# Side-chain changes in a minibinder against a Bacillota AraC/XylS-type protein

A tryptophan on one of the target's strands marked the binding site, forming a hydrophobic patch with nearby phenylalanine and methionine side chains. Charged residues bordered this patch, and the site continued across a strand edge to a helix and the loop after it. The target was an HTH araC/xylS-type domain-containing protein from Bacillota, and the binder was a 90-residue miniprotein.

Target sequence: MDGYTFNIEKPLLLQMTGKFASPAPDWVHMNRILMDYELFVQTKGRLYIADDREEHVLEEGDFLLMPPRTKQFGYKESDCSFYWLHFTSEEPSCMIPIRDYQPVQHHIFIPHKGRLRGMDKIVIMMKQLQDSLRSYQDSTLGNYMATTILCELYHQSYAADNVSGKKLKQLQLYNDIVDYINWNRFEAVKVSEIADYFGYNSKYLSHLFASVSGVTLKQYIVQQKMEAAAFLLTDTNQTVQEIAMQLGYHDSQHFMKSFKQITHLTPTDFRNAAANRLLYYK

Starting binder sequence: GVSEEQIRKAREAAEIVVNEFYMYLGKDSEFELELLEVVELDEEGERVRFIFKMRDEDGNIAPVTVFRAPQYTEAWISLGGVEVIFFFRH

Predicted structure:
């Protein structure tokens, strides 16, 4: 399956959008050469449309993305309805095989064609885009809304094409562990307790956490404990020893070393810097 | 107030969106635009909404809305279950 990558750190630029319903059963899509990307979202009936590569049949729930300079034309009578939008991207994009796509920060991958798992959500977003354009006359909002639609399409199609039940379950487990740590961030949380709670061995969880986040589960817990310590230092009267004990450190000297390694300040210096900052801002 | 130049640019935007509308329908239709309404949306007259009446050669009538701002122009038409919204960045 081939598709296109887009850098979305900046929004895609919306050129045109609309809703189409064939005026008669014998309607045929026009011939033209595209000057931008065009996305079709088929909502009713069948669309018989061709590009430079092949003849397509779009059924309800299908999508098709055609790049600039596509020679598009209808090749058969089409009694149908669809939503569409035209957009440009500041960076050039080339069609690539999905197997060559590696997830990169700020990038999405949109297949040339596919099937939506949640067509209703996409249609609602398209309607909201059109309503916002008519109501607010804000092109920046329109660009971000169009970009959000492409992001949703990416997640619906990428997830559908990349359904490794193992990968999805691993990401869900990762997020559940993060939530557990965050919920218990002021307590003495241990890897063994998390492993027991979720029903896995500690080595497996540590490897999973590293594969998703780039840090081990233990490293993540220490980082969260030092963040919690920083909060307690600035928001309470607790002594350094009291904070250390609360977070599961039996030796305050080990706590202080870990805090300094991560924050680059001793706990006392951190508290004093925070106090000075508050006086400055008041 | 709204200048003759702003009205001219609004009419050009309306013509573009109506031409795009008929391209989707697979028609090469002649049409007329009559300016019906001009509404200044700010005190400086920099944000203005125009409404035109479009009449095609078959006698179909539809409103065409044009919004102009310093950075862009938006135009849209809806008729017979077909809608086109188009942007002209300045």
């Amino acid at each position: 399956m081939d598709g296109y990558t887009f850098n979305i750190e900046k929004p895609l630029l919306l050129q045109m959008t609309g809703k189409f319903a064939s005026p008669a059963p014998d309607w045929v899509h026009m011939n033209r050469i595209l000057m931008d990307y065009e996305l079709f979202v088929q909502t009713k009936g069948r669309l018989y449309i061709a590009d430079d590569r092949e003849e397509h049949v779009l059924e309800e729930g299908d999508f098709l993305l055609m790049p600039p300079r596509t020679k598009q034309f209808g090749y058969k009578e089409s009694d149908c309805s669809f939503y569409w939008l035209h957009f440009t991207s500041e960076e050039p994009s080339c069609m690539i095989p999905i197997r060559d796509y590696q997830p990169v920060q700020h990038h999405i991958f949109i297949p040339h064609k596919g099937r939506l798992r949640g067509m209703d959500k996409i249609v609602i977003m398209m309607k909201q885009l059109q309503d916002s354009l008519r109501s607010y006359q804000d092109s920046t909002l329109g660009n971000y809304m169009a970009t959000t639609i492409l992001c949703e399409l990416y997640h619906q199609s990428y997830a559908a094409d990349n359904v490794s039940g193992k990968k999805l379950k691993q990401l869900q487990l990762y997020n559940d562990i993060v939530d557990y740590i965050n919920w218990n961030r002021f307590e003495a949380v241990k890897v063994s307790e998390i492993a027991d709670y979720f029903g896995y061995n500690s080595k497996y969880l540590s490897h999973l956490f590293a594969s998703v986040s780039g840090v081990t589960l233990k490293q993540y817990i220490v980082q969260q404990k030092m963040e919690a310590a920083a909060f307690l230092l600035t928001d309470t009267n607790q002594t350094v020893q009291e904070i250390a004990m609360q977070l599961g450190y039996h030796d305050s000297q080990h706590f202080m070393k870990s805090f300094k390694q991560i924050t680059h300040l001793t706990p006392t210096d951190f508290r004093n810097a925070a106090a000075n900052r508050l006086l400055y801002y008041k | 107030g709204v200048s003759e130049e702003q009205i001219r640019k609004a009419r050009e935007a309306a013509e573009i969106v109506v031409n795009e509308f008929y391209m989707y329908l697979g028609k090469d239709s002649e049409f007329e635009l009559e300016l019906l309404e001009v509404v200044e949306l700010d005190e400086e007259g920099e944000r203005v909404r125009f409404i035109f009446k479009m009449r095609d050669e078959d006698g179909n009538i539809a409103p065409v809305t044009v919004f102009r701002a310093p950075q862009y122009t938006e135009a849209w038409i809806s008729l017979g279950g077909v809608e086109v919204i188009f942007f002209f960045r300045h």

All structures and outcomes described here were computed, and none was measured in an assay.

In the starting model, binder strand 5 paired with the target through backbone hydrogen bonds to Gln15, Thr17 and Lys19. Binder helix 1 covered the patch around target Trp84, while strands 3 and 4 faced the target's helix and loop from Leu133 to Ser139. Each trial was built on and compared with the baseline, meaning the best design up to that point.

## The binder's sheet and first helix

Trial 1 combined W76Y+F87Y. Binder Trp76 had rested against target Arg134, and binder Phe87 had touched target Leu14 and Leu133 while pairing with the Gln15 backbone. The double change was predicted to hurt binding severely. No reliable pose emerged, so the loss could not be traced to either the smaller ring at position 76 or the added hydroxyl at position 87.

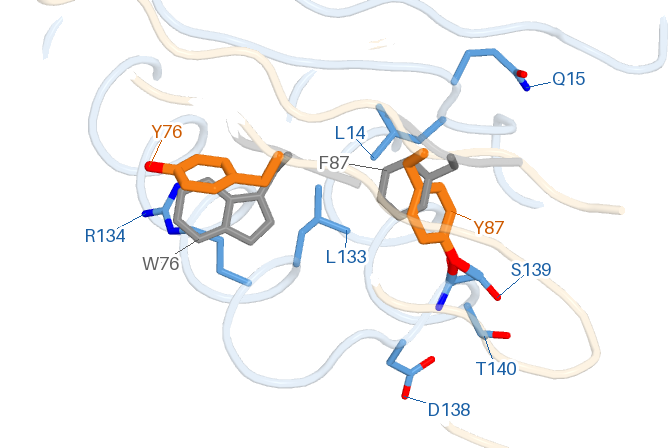
W76Y+F87Y is shown with old side chains in gray, new ones in orange and target residues, including Leu14, Leu133 and Arg134, in blue. Only one of the repeated predictions is pictured each time, with dashes for its possible hydrogen bonds; some don't hold up in repeat predictions, and the text doesn't count them.

Trial 2 made M23V in helix 1, where the methionine had lain against target Met30. The prediction marked M23V as probably a worse binder. Its placement on the target was uncertain, but a short, branched valine may lack the reach of methionine and is generally less suited to a helix.

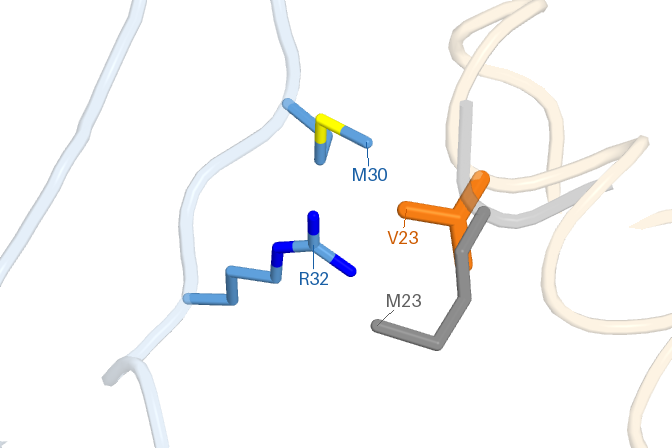
M23V is shown beside target Met30 and Arg32.

Trial 3 introduced Y72R+F86Y. Binder Tyr72 had hydrogen-bonded to the target backbone at Gln137, Asp138 and Ser139, and binder Phe86 had leaned on target Met16. This variant was predicted to bind the target worse. Without a dependable model of the complex, the effects of the two changes could not be separated.

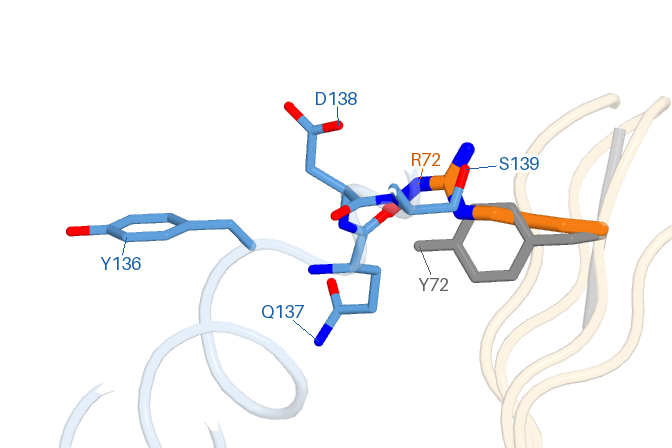
Y72R is shown with target Tyr136, Gln137, Asp138 and Ser139.

Trial 4 tested W76R alone, replacing the indole that lay against target Arg134. The change was computed to weaken binding greatly, and the binder could not be placed with confidence. A plausible reason was that a broad aromatic face, well suited to lying against arginine, had given way to a repelling positive charge.

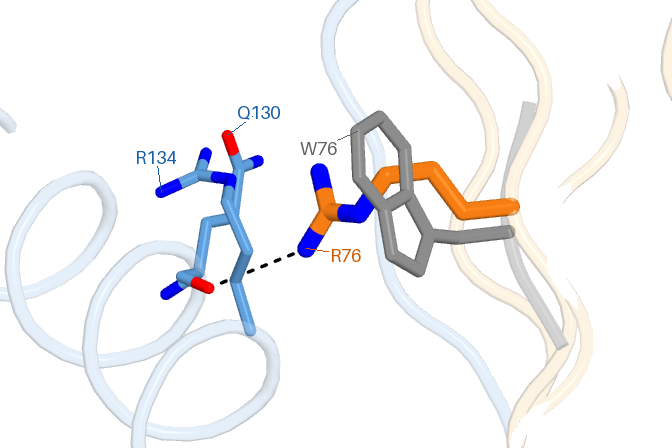
W76R is shown near target Gln130 and Arg134.

Trial 5 reversed a charge in helix 1 with E20R. The glutamate had touched target Met16 and formed a salt bridge with target Arg32. By prediction, this was probably a neutral change, and it was not kept. The arginine still touched Met16 but sat near the like charge of Arg32, and binder Tyr24 lost its hydrogen bond to target Glu38. The original salt bridge therefore appeared to contribute little.

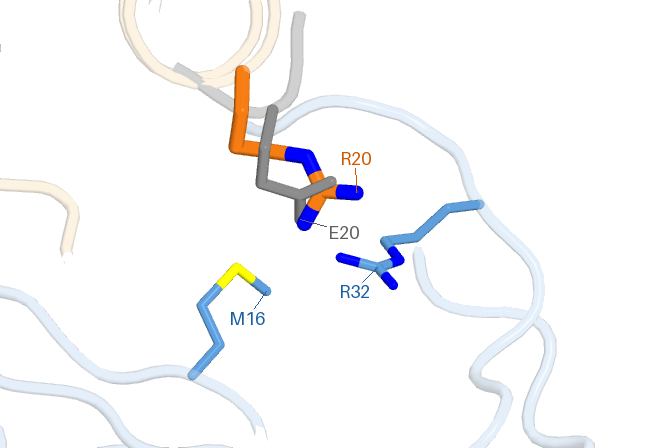
E20R is shown with target Met16 and Arg32.

## The paired strand

Trial 6 applied I85R+R89F to strand 5. Binder Ile85 had paired with target Thr17 and nestled against Gln130 and Leu133, while binder Arg89 had hydrogen-bonded to target Asn143 and the Leu14 backbone. The variant was expected to bind far worse and gave no trustworthy pose. Placing a charge against Leu133, removing the hydrogen bonds of Arg89, or both could have been responsible.

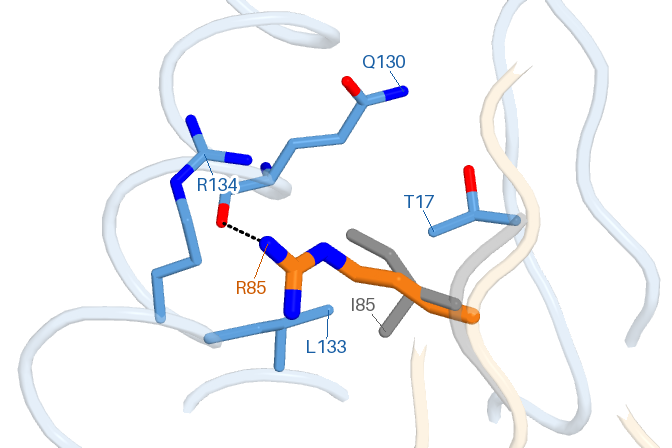
I85R is shown among target Thr17, Gln130, Leu133 and Arg134.

Trial 7 made E83K. Binder Glu83 had paired with the backbone of target Lys19 and formed a salt bridge with target Arg134. The change was predicted to impair binding sharply. The new contacts could not be established, but a lysine between those positive target residues would probably have turned attraction into repulsion.

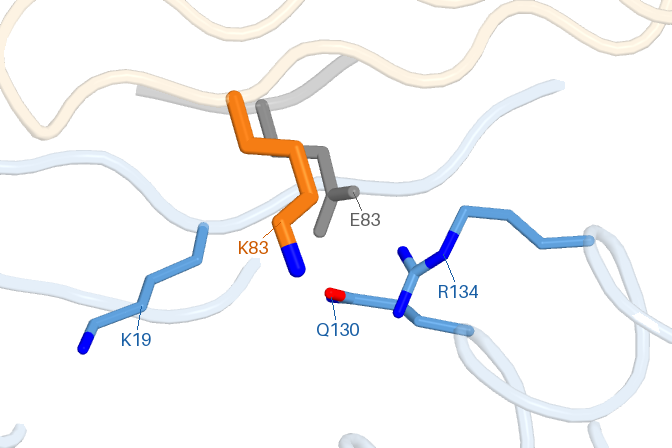
E83K is shown with target Lys19, Gln130 and Arg134.

## The patch around target Trp84

Trial 8 introduced Y24R in helix 1. The tyrosine had sat against target Phe20, Met30 and Trp84, with a backbone hydrogen bond to Trp27 and a hydrogen bond to Glu38. The prediction marked Y24R as probably a far better binder, and it became the baseline.

Binder Arg24 preserved the packing and the bond to Trp27, and it formed a salt bridge with target Glu38 and a hydrogen bond to target His86. Arginine can lay its long side chain along aromatic rings while presenting a charged tip to polar partners. That combination seemed to outweigh the nearby like charge of target Arg32.

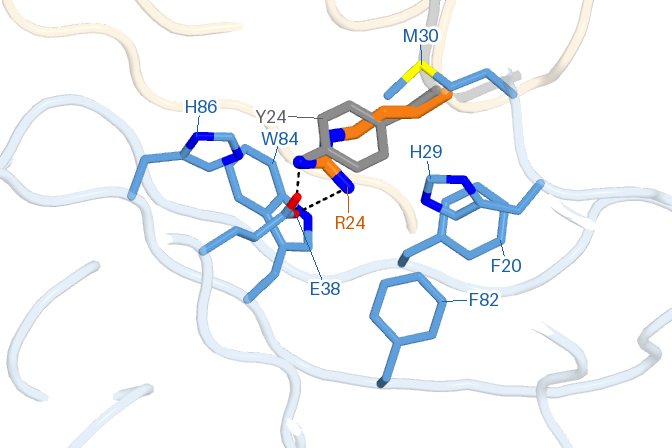
Y24R is shown with target residues including Phe20, Met30, Glu38, Trp84 and His86.

## The face around target Arg134 and Gln137

Trial 9 made F67T in strand 3, where the phenylalanine had rested on target Gln137. The variant was predicted to bind less well than the baseline. Thr67 still touched Gln137, and binder Arg47 gained a hydrogen bond to that residue, but the small side chain probably covered less of the glutamine than the ring had.

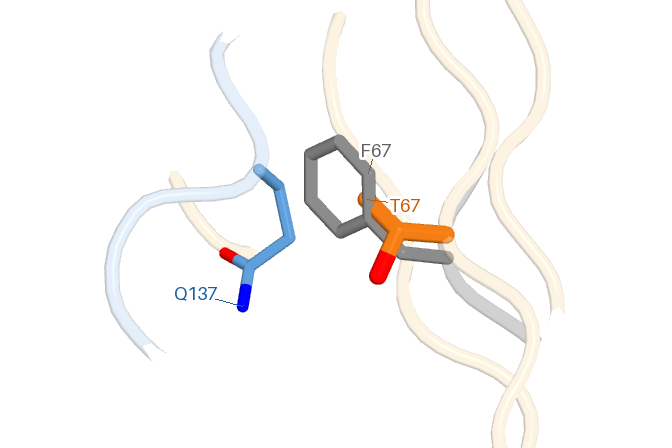
F67T is shown beside target Gln137.

Trial 10 combined W76P+E83W, replacing both the tryptophan that lay on target Arg134 and the glutamate that formed a salt bridge with it. The changes were computed to hurt binding badly, and no convincing pose was found. The loss of these partners for Arg134 was a likely cause, and proline may also have distorted strand 4.

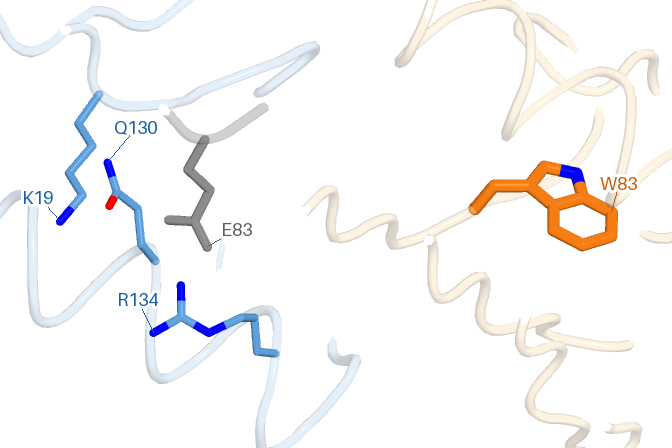
E83W is shown laid onto the earlier design's pose, with target Lys19, Gln130 and Arg134.

Trial 11 tested F67E+Y72F. Binder Phe67 had lain against target Gln137, and binder Tyr72 had hydrogen-bonded to that residue's backbone. The result was, by prediction, probably a much worse binder. Glu67 touched and hydrogen-bonded to Gln137, Phe72 contacted target Gln137 and Ser139, and binder Glu74 gained a hydrogen bond to the target Arg134 backbone. These contacts did not readily explain so large a drop, although the lost ring at position 67 and hydroxyl at position 72 may both have mattered.

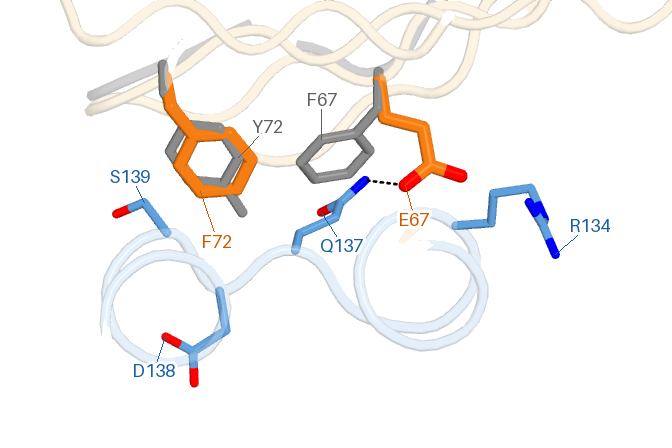
F67E+Y72F is shown with target Arg134, Gln137, Asp138 and Ser139.

## The ends of the paired strand and nearby loops

Trial 12 made F87I. In the baseline, binder Phe87 had paired with the backbone of target Gln15 and touched Gln15 and Ser139. The variant was predicted to bind the target far better and became the baseline, carrying Y24R+F87I. Ile87 kept the backbone pairing and settled against target Leu14, while binder Tyr72 gained a hydrogen bond to the target Asp138 backbone. Isoleucine favors strand geometry and may have fitted beside Leu14 better than an aromatic ring.

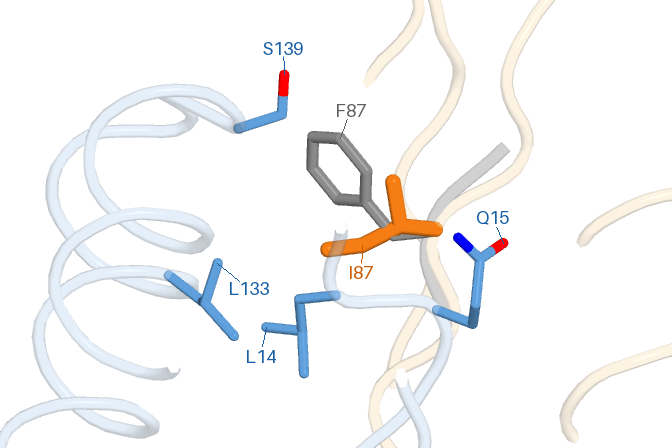
F87I is shown among target Leu14, Gln15, Leu133 and Ser139.

Trial 13 introduced Y72N. The tyrosine had bonded to the backbone of target Gln137 and Asp138 and leaned on Ser139. The change was predicted to be neutral for binding and was not retained. Asn72 hydrogen-bonded to Ser139, and binder Ile87 picked up a contact with target Leu133. A smaller polar residue could apparently stand in for the ring here.

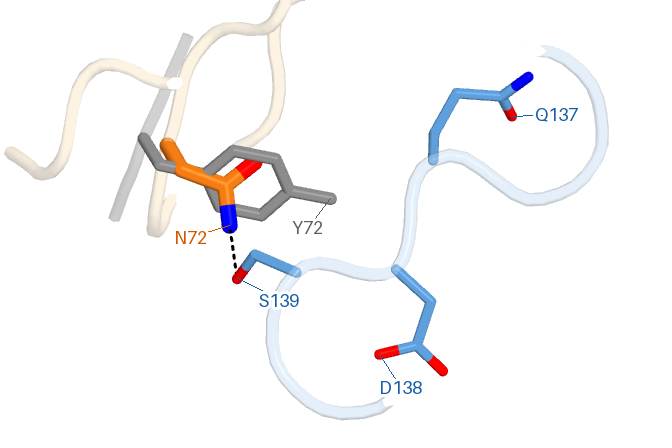
Y72N is shown with target Gln137, Asp138 and Ser139.

Trial 14 made G81S in the loop before strand 5, where the glycine had only grazed target Lys19 and Ala21. The prediction was of a probably neutral change, and the baseline stood. Ser81 brushed the same residues and target Phe20, while binder Val82 lost contact with Ala21. The position seemed too peripheral for a small addition to matter.

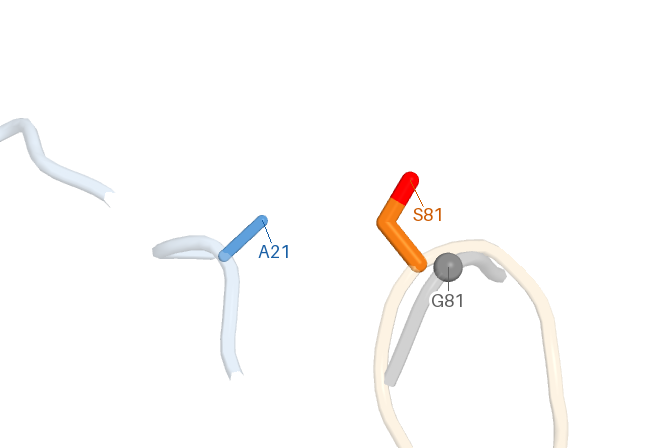
G81S is shown beside target Ala21.

## Strand 4 and the surrounding interface

Trial 15 combined G26Y+W76E. Binder Gly26, in a loop, had made only slight contact with target Trp27, and binder Trp76 had covered target Arg134. The variant was expected to bind the target worse. Tyr26 reached target Val28 and Met30, and Glu76 formed a salt bridge with Arg134. Binder Ile87 also gained contact with target Leu133, while Val82 lost target Ala21. Charge pairing may have been a poor substitute for the indole surface, although a cost from Tyr26 could not be excluded.

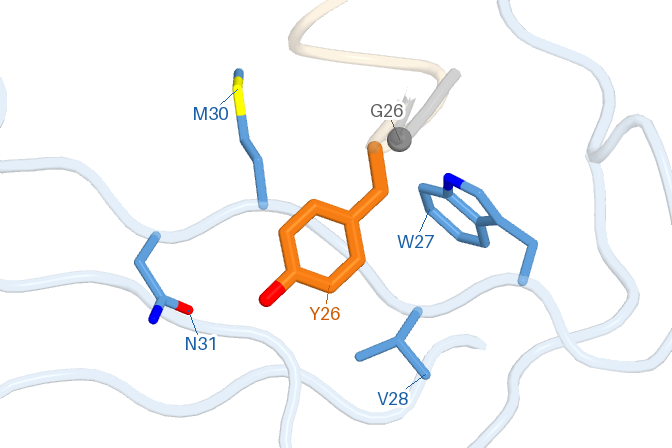
G26Y is shown with target Trp27, Val28, Met30 and Asn31.

Trial 16 tested E74I+F86M. Binder Glu74 had touched target Leu133, and binder Phe86 had touched target Met16. The double change was predicted to help binding and was kept. Ile74 lay against target Gln137, and Met86 maintained the Met16 contact. Binder Tyr72 and Trp76 also came to rest on Gln137, although Tyr72 lost its bond to the target Asp138 backbone. Closer packing around Gln137 or a more flexible partner for Met16 could have explained the gain, but neither change was tested alone.

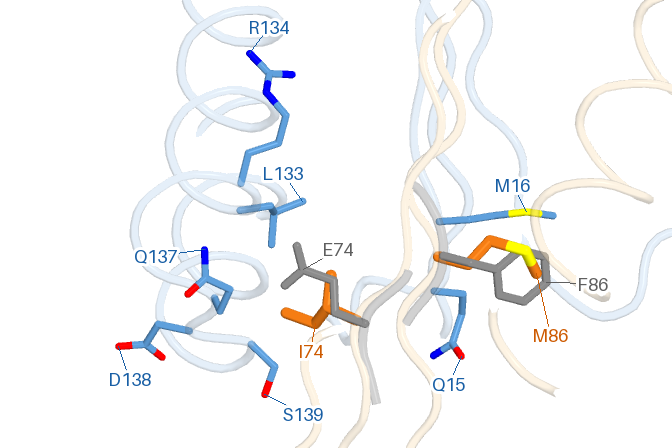
E74I+F86M is shown with target residues including Met16, Leu133, Arg134 and Gln137.

## The whole interface

The best design overall carried Y24R+E74I+F86M+F87I. It was predicted to bind far better than the starting design, and its interface was modelled with confidence.

Final binder sequence: GVSEEQIRKAREAAEIVVNEFYMRLGKDSEFELELLEVVELDEEGERVRFIFKMRDEDGNIAPVTVFRAPQYTIAWISLGGVEVIMIFRH

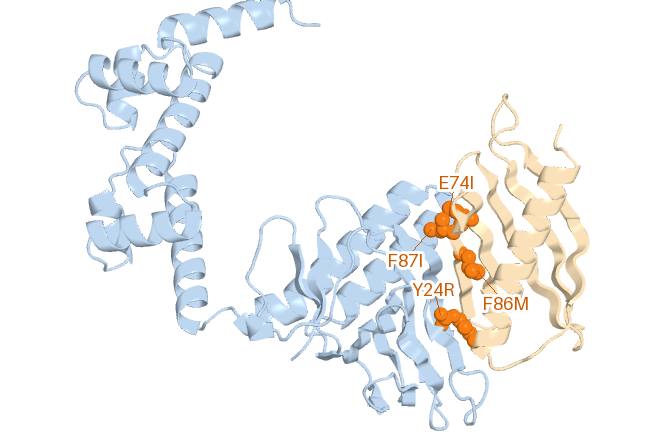
The final complex is shown with the target in pale blue, the binder in pale orange and side chains that differ from the start as orange spheres.

The predictions favored a binder strand paired with target Gln15, Thr17 and Lys19. Along it, they favored glutamate at binder position 83 for target Arg134 and isoleucine over phenylalanine at position 87 for target Leu14. Binder Ile85 and Arg89 appeared worth keeping, and Ile74 and Met86 worth adding, although each pair was tested only jointly. In helix 1, the preferred residues were arginine at position 24, reaching across the Trp84 patch to target Glu38 and His86, and methionine at position 23 against target Met30. Aromatic side chains were favored at binder positions 76 and 67, covering target Arg134 and Gln137.

Binder positions 20, 72 and 81 tolerated the single changes tried there. The predictions argued against shortening the side chains at binder positions 23 and 67, and more strongly against placing a positive charge at position 76 or 83, beside target Arg134.